Reshaping a minibinder against a DUF3806 protein

The target is a DUF3806 domain-containing protein from Microbacterium, and the sequence used here may cover only one of its domains.

Target sequence: MDARREWVWASVSADAPLDRSDNRTALSVIAALVAEVRPDETWKLQSLGIVFGDVLARVTGAEWVQVDDELGSDPALRFGGPDDLAFPMTMISKRMEAGEDVDVLELFRDVATALGEAQAQ

The site combines helical surface, strands and loops. The helical part includes Met91, Lys94, Arg95, Val111 and Ala114, while the strands and loops bring Leu71, Phe87 and the acidic Asp69 and Asp74. The 91-residue minibinder meets this surface mainly with its second and third helices.

Starting binder sequence: MEREVVELDLDALRALAAASPSPVRPGLVIERARLYREGDRLVVELEVRYRGEPYVIRIGERMPPRARLEALLHSDRLERAAVIAAFEALE

This is the structural model for those sequences.
Amino acid sequence: MDARREWVWASVSADAPLDRSDNRTALSVIAALVAEVRPDETWKLQSLGIVFGDVLARVTGAEWVQVDDELGSDPALRFGGPDDLAFPMTMISKRMEAGEDVDVLELFRDVATALGEAQAQ
Amino acid sequence: MEREVVELDLDALRALAAASPSPVRPGLVIERARLYREGDRLVVELEVRYRGEPYVIRIGERMPPRARLEALLHSDRLERAAVIAAFEALE
């Protein structure tokens, strides 16, 4: 996962210092790169998904875990009990590879709301 | 009563199927993939052609909580499960 984060942050303009921990900055970087990455560049698209997941984790309090099951070995965000798992790595790539336009902020809001509602106590 | 039906991402599902080393891949054409609730089960229904013959494949599992279902729907995990199940049903 670290190599994917490094690629994302290295791929934006170097003219301004960027705060990698700032959620608005991270989502803006993802949105900018979505406009530039080709739909067949799966590794890059999934790297955007990892940084997208980092923002979800900060906003929702979910934590990264590794899931190894019959569907593969994937990083996931656990947002509740052991079965409350989200898989951000492919949320952007799935849509881009299907030829869809991705509104990163809208997608983030939809996912973050769903996870936040499940966490309400 | 009427079922709520969600169309799964057919392009994502076809891409996953094309990448599989399964021996059924050359003969399988996925024409439709739908997700719906049936009682307490979540059902993925695939309309496929295998070597020109039509099949309907239904894969069921226990209905997850809504938030987990929404989290799965945003990723490709349901499409992965559907492809694996389709290949197993036809092997």

All structures here are modelled, and every effect on binding is a prediction from a computed interface score, never a measurement. Each round applies one or more swaps to the binder and compares the result with the running best.

Round 1. Ala15→His is superior by the score. The alanine, in the binder's first helix, has no steady partner, whereas histidine rests against target Glu97. The longer side chain probably helps by bridging a gap at the edge of the interface. His15 is carried forward.

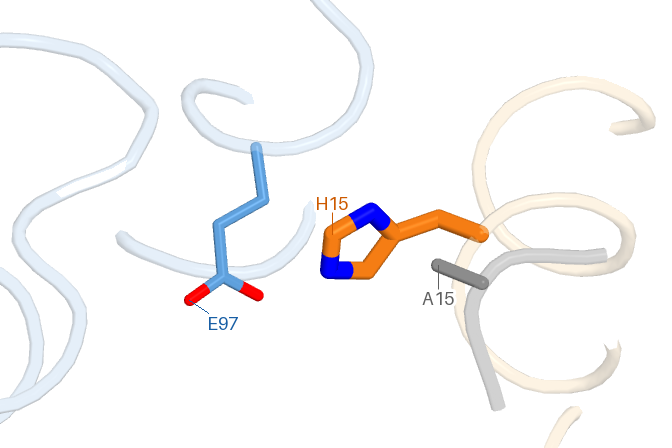
Ala15→His beside target Glu97, with the old side chain in gray, the new one in orange and target residues in blue. Throughout, dashed lines are the polar contacts of just the one model drawn; the text counts only contacts that most of the models share.

Round 2. Glu70→Phe is inferior by the score. This glutamate in the binder's second helix lies against target Ala114, and with phenylalanine the complex can no longer be modelled with confidence. A bulky ring may fit poorly here, though there are no reliable contacts to confirm it. Glu70 stays.

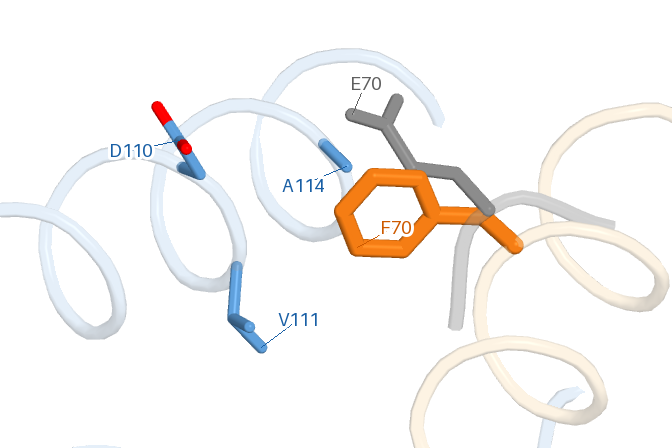
Glu70→Phe with target Asp110, Val111 and Ala114.

Round 3. Arg77→Leu gives a design far inferior by the score. From the binder's third helix, the arginine forms salt bridges to target Asp69 and Asp74 while lying against Leu71 and Phe87. The leucine variant finds no dependable placement on the target. Leucine offers hydrocarbon but no charge, so the lost salt bridges are a likely cause, and the swap is dropped.

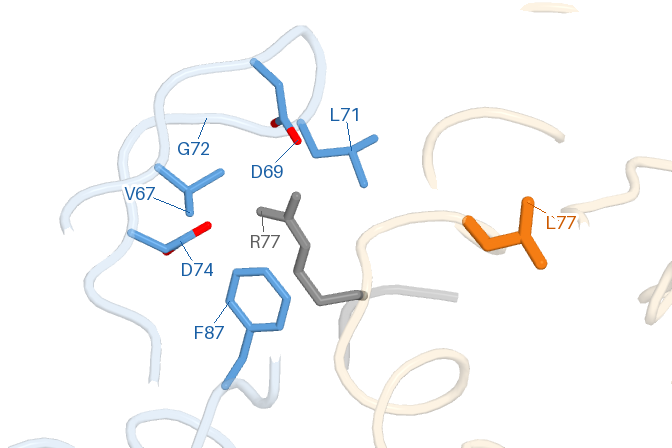
Arg77→Leu, laid onto the earlier design's pose, with target Asp69, Leu71, Asp74 and Phe87.

Round 4. With Ala71→Val, the design is superior by the score. The alanine in the second helix touches only target Ala86; valine also reaches Phe79, Ala114 and Leu115. Its two extra methyl groups appear to fill a hydrophobic hollow, outweighing the contacts lost between binder Arg68 and target Asp83 and between binder Ile84 and target Leu71. Val71 joins the running best.

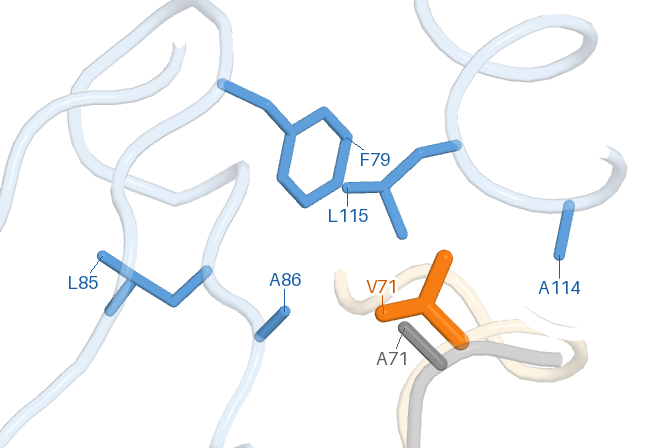
Ala71→Val among target Phe79, Ala86, Ala114 and Leu115.

Round 5. His74→Met leaves the score about level. Both residues, late in the second helix, sit against target Met91 and Val111 and make a backbone hydrogen bond to Arg95. Methionine gives up histidine's additional hydrogen bond to Arg95 but reaches Ala114, plausibly an even trade of polar for nonpolar contact. The running best keeps His74.

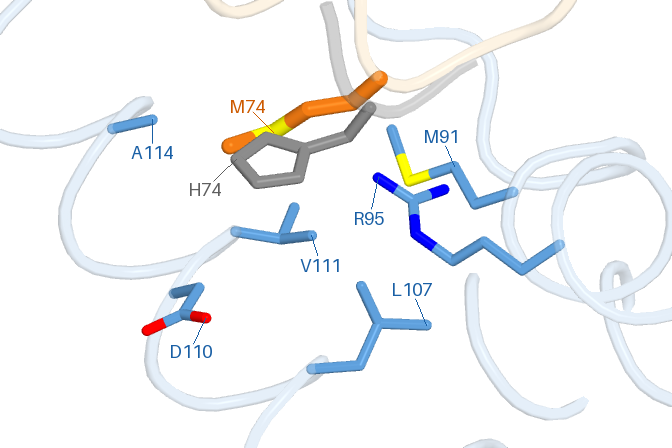
His74→Met with target Met91, Arg95, Val111 and Ala114.

Round 6. Arg66→Gly makes no real difference to the score. In the running best this second-helix arginine has no steady contact with the target, and glycine makes none either, so there seems little to lose or gain. The swap is not adopted.

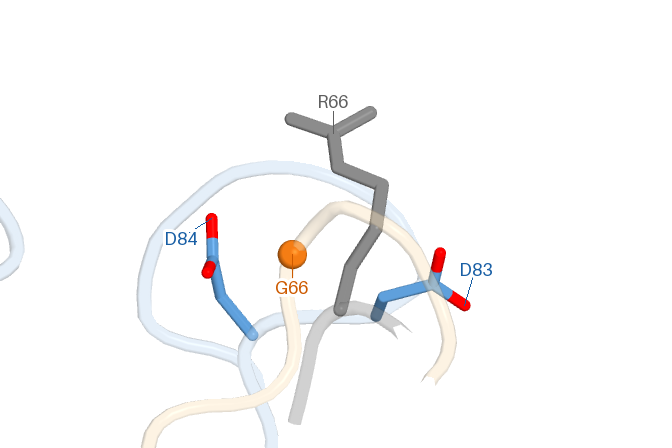
Arg66→Gly near target Asp83 and Asp84.

Round 7. Ala12→Gly, Arg66→Gly and His74→Met together are inferior by the score. In the first helix, Ala12 leans on target Lys94, while its replacement only brushes Ala98. Gly66 grazes target Gln121, and Met74 sits as it did in round 5. The latter two swaps were each neutral alone, which casts suspicion on Gly12, but it is never tested separately, and two helical glycines may cost more than one. None is kept.

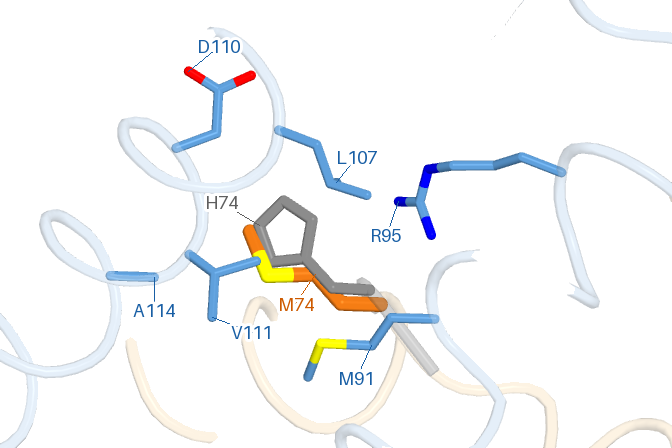
His74→Met, one of this round's swaps, with target Met91, Arg95, Val111 and Ala114.

Round 8. The combination of Glu61→Met, His74→Met and Ile84→Gln proves superior by the score. On the binder's fourth strand, Met61 lightly touches target Glu70 and Leu71, where the glutamate had no steady contact. Met74 again covers target Met91, Val111 and Ala114, and Gln84 gives up the isoleucine's faint contact with target Leu71. Elsewhere, binder Ala67, Arg68 and Leu72 gain contacts with target Gln121, Asp83 and Leu71, respectively. Removing an acid near the target's acidic loop may help, but no single swap can take the credit. All three go forward.

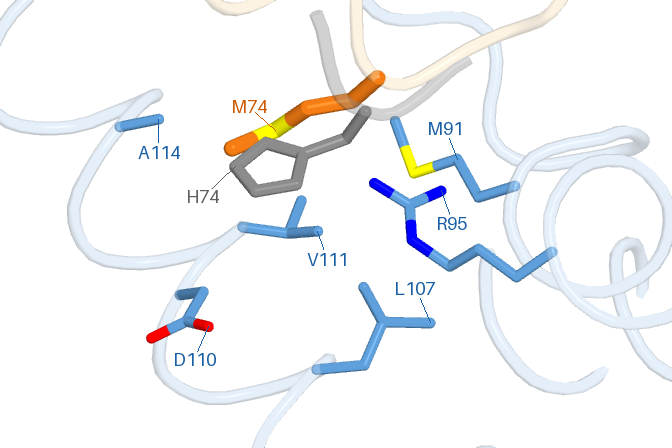
His74→Met in this round's design, with target Met91, Arg95, Val111 and Ala114.

Round 9. Arg66→Gly, applied to the new running best, is inferior by the score. The arginine now skims target Gln121, glycine has no steady contact, and neighboring binder Ala67 loses its hold on target Ala118. Glycine may loosen this part of the helix, but given the neutral result in round 6, any such cost depends on the surrounding design. Arg66 stays.

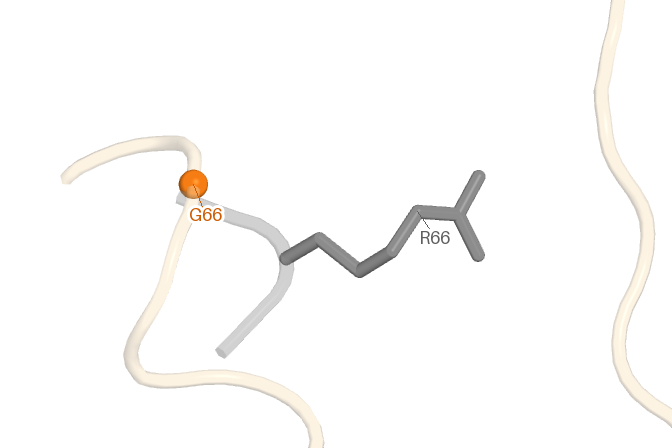
Arg66→Gly, with no target residue close enough to be drawn.

Round 10. Met61→Lys, Arg66→Gly and Leu73→Ala make a design far inferior by the score. Lys61 keeps only a glancing contact with target Glu70, Gly66 makes a backbone hydrogen bond to target Asp83, and Ala73 retains the leucine's backbone hydrogen bond to target Lys94. Meanwhile binder Ala67 and Arg68 lose their packing against target Ala118, Gln121 and Asp83. The second helix seems to sit differently, although this round cannot apportion the blame. All three are discarded.

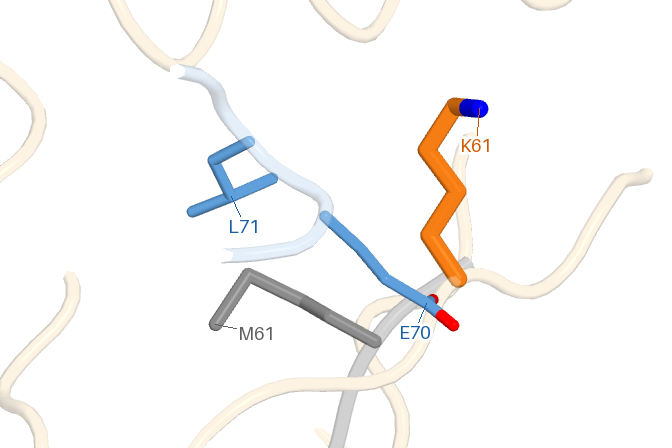
Met61→Lys near target Glu70 and Leu71.

Round 11. By the score, Glu70→Pro is inferior. The binder's glutamate now lies close to the like-charged target Glu117; proline removes that pairing but makes no steady contact of its own. Proline lacks a backbone NH and tends to disturb helices, which could outweigh any electrostatic relief. Considering phenylalanine as well, the position may prefer a flexible, polar residue. Glu70 is retained.

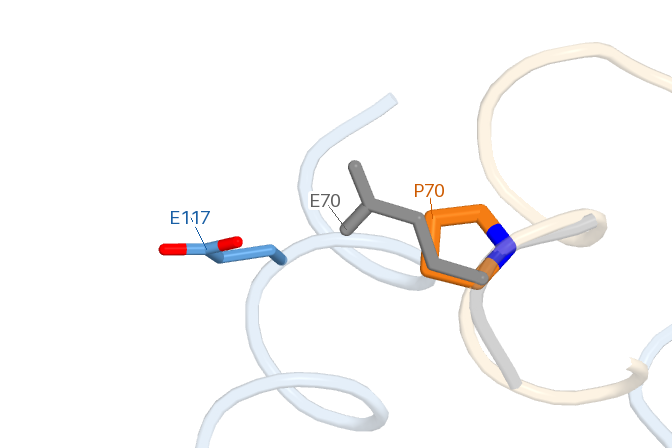
Glu70→Pro beside target Glu117.

Round 12. Leu73→Ala alone is far inferior by the score, so this swap could account for the drop in round 10. Its direct contact does not explain why, since the backbone hydrogen bond to target Lys94 survives. However, binder Ala67 and Arg68 lose the same packing as in that round. The leucine side chain may brace the second helix within the binder, holding other residues against the target. Leu73 stays.

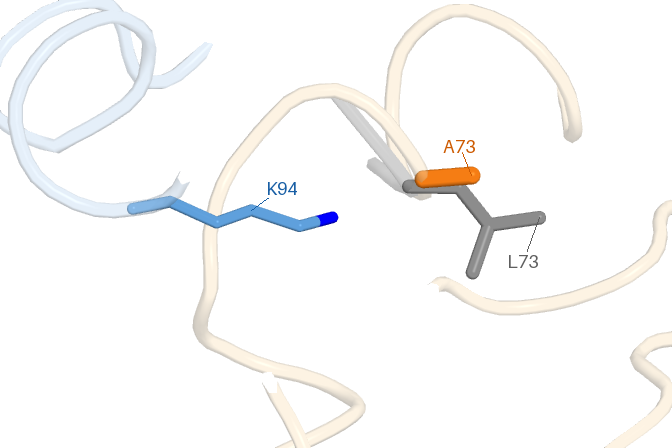
Leu73→Ala with target Lys94.

Round 13. His15→Arg comes out superior by the score. Where histidine rests against target Glu97, arginine forms a hydrogen bond to that residue's backbone. From alanine through histidine to arginine, this position appears to reward reach and polar contact. Binder Asp9 also no longer sits near the like-charged target Glu100, which may contribute. Arg15 enters the running best.

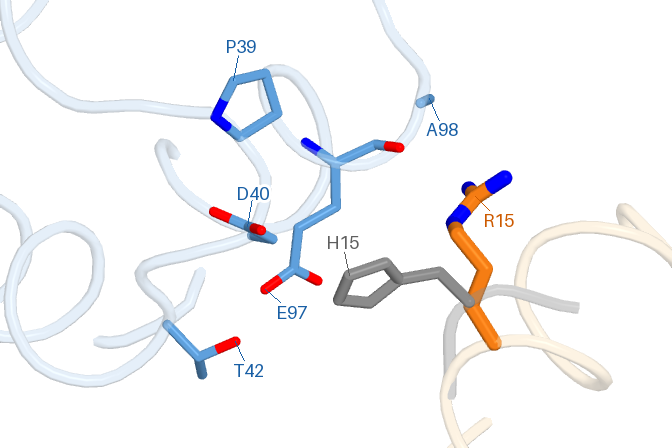
His15→Arg with target Asp40, Glu97 and Ala98.

Round 14. Met74→Asp is far inferior by the score. Methionine lies on target Met91, Val111 and Ala114, whereas the aspartate variant yields no trustworthy model of the complex. Histidine and methionine can both cover this nonpolar patch; a short carboxylate probably cannot, and would be costly to bury even with target Arg95 nearby. Met74 remains.

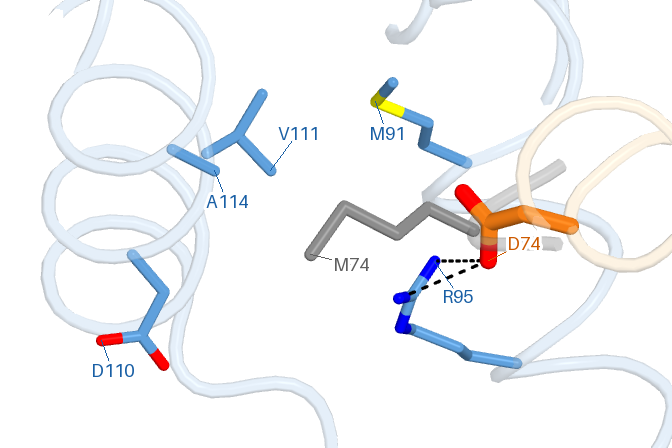
Met74→Asp with target Met91, Arg95, Val111 and Ala114.

Round 15. Arg77→Glu leaves the design far inferior by the score. Glutamate still lies against target Leu71 and Phe87, but loses the salt bridges to Asp69 and Asp74 and a hydrogen bond to the Gly72 backbone. It also puts a negative charge beside target Asp74. Together with the leucine result, this suggests that packing is not enough here and the positive head group matters. Arg77 is kept.

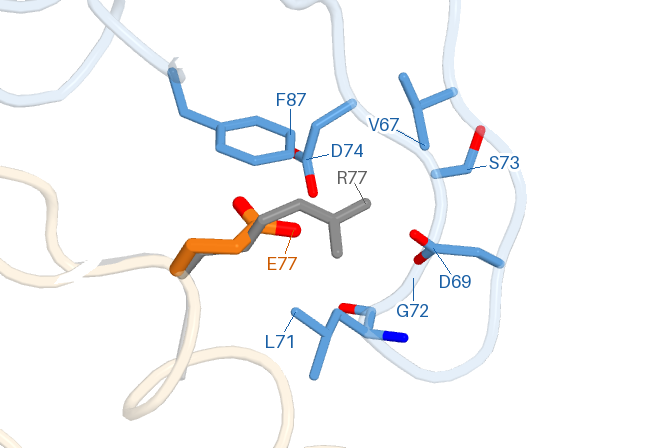
Arg77→Glu with target Asp69, Leu71, Gly72, Asp74 and Phe87.

Round 16. Arg15→His, Ala67→Leu and Arg80→Lys are, as a set, far inferior by the score. His15 returns to resting on target Glu97 without the backbone hydrogen bond. Leu67 adds target Glu117 to the alanine's contacts with Ala118 and Gln121, and Lys80, in the third helix, preserves the salt bridge to target Asp74. Undoing round 13 probably costs something, but the contacts do not explain so large a drop, and neither other swap is tested alone. None is carried forward.

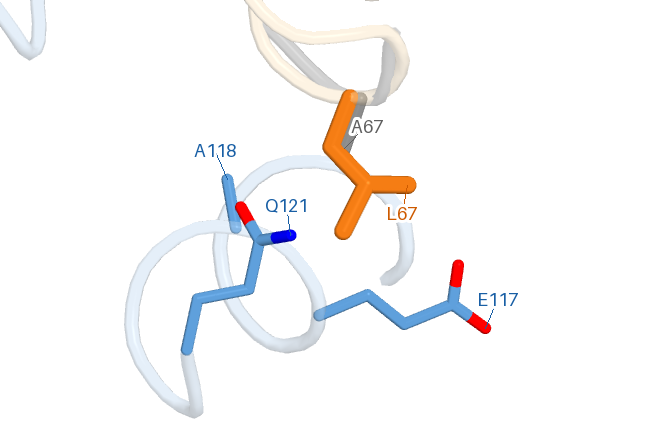
Ala67→Leu with target Glu117, Ala118 and Gln121.

The overall best is the design from round 13, carrying Ala15→Arg, Glu61→Met, Ala71→Val, His74→Met and Ile84→Gln. It is far superior to the starting design by the score, and its interface is predicted with confidence.

Final binder sequence: MEREVVELDLDALRRLAAASPSPVRPGLVIERARLYREGDRLVVELEVRYRGEPYVIRIGMRMPPRARLEVLLMSDRLERAAVQAAFEALE

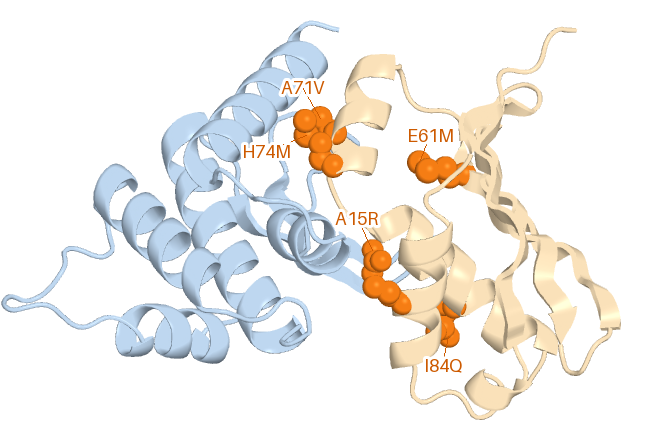
The whole final complex, with the target in pale blue, the binder in pale orange and the side chains that differ from the start as orange spheres.

For this target, the predictions favor a binder that covers the nonpolar patches and answers the nearby acids with positive charge. Binder position 77 wants arginine, spanning target Asp69 and Asp74 while lying on Leu71 and Phe87. Position 71 favors valine over alanine against target Ala86, Ala114 and Leu115, and position 74 needs a sizeable side chain, methionine or histidine, over target Met91 and Val111. At the rim, position 15 does best with an arginine reaching the backbone of target Glu97, while Leu73 seems to support the interface from behind. The final model also retains binder Asp76 against target Thr90 and salt bridges from binder Glu79 and Arg80 to target Lys94 and Asp74, though none is tested alone. The predictions argue against leucine or an acid at binder position 77, aspartate at 74, trimming Leu73 to alanine, and phenylalanine or proline at 70; glycine at 66 is neutral at best.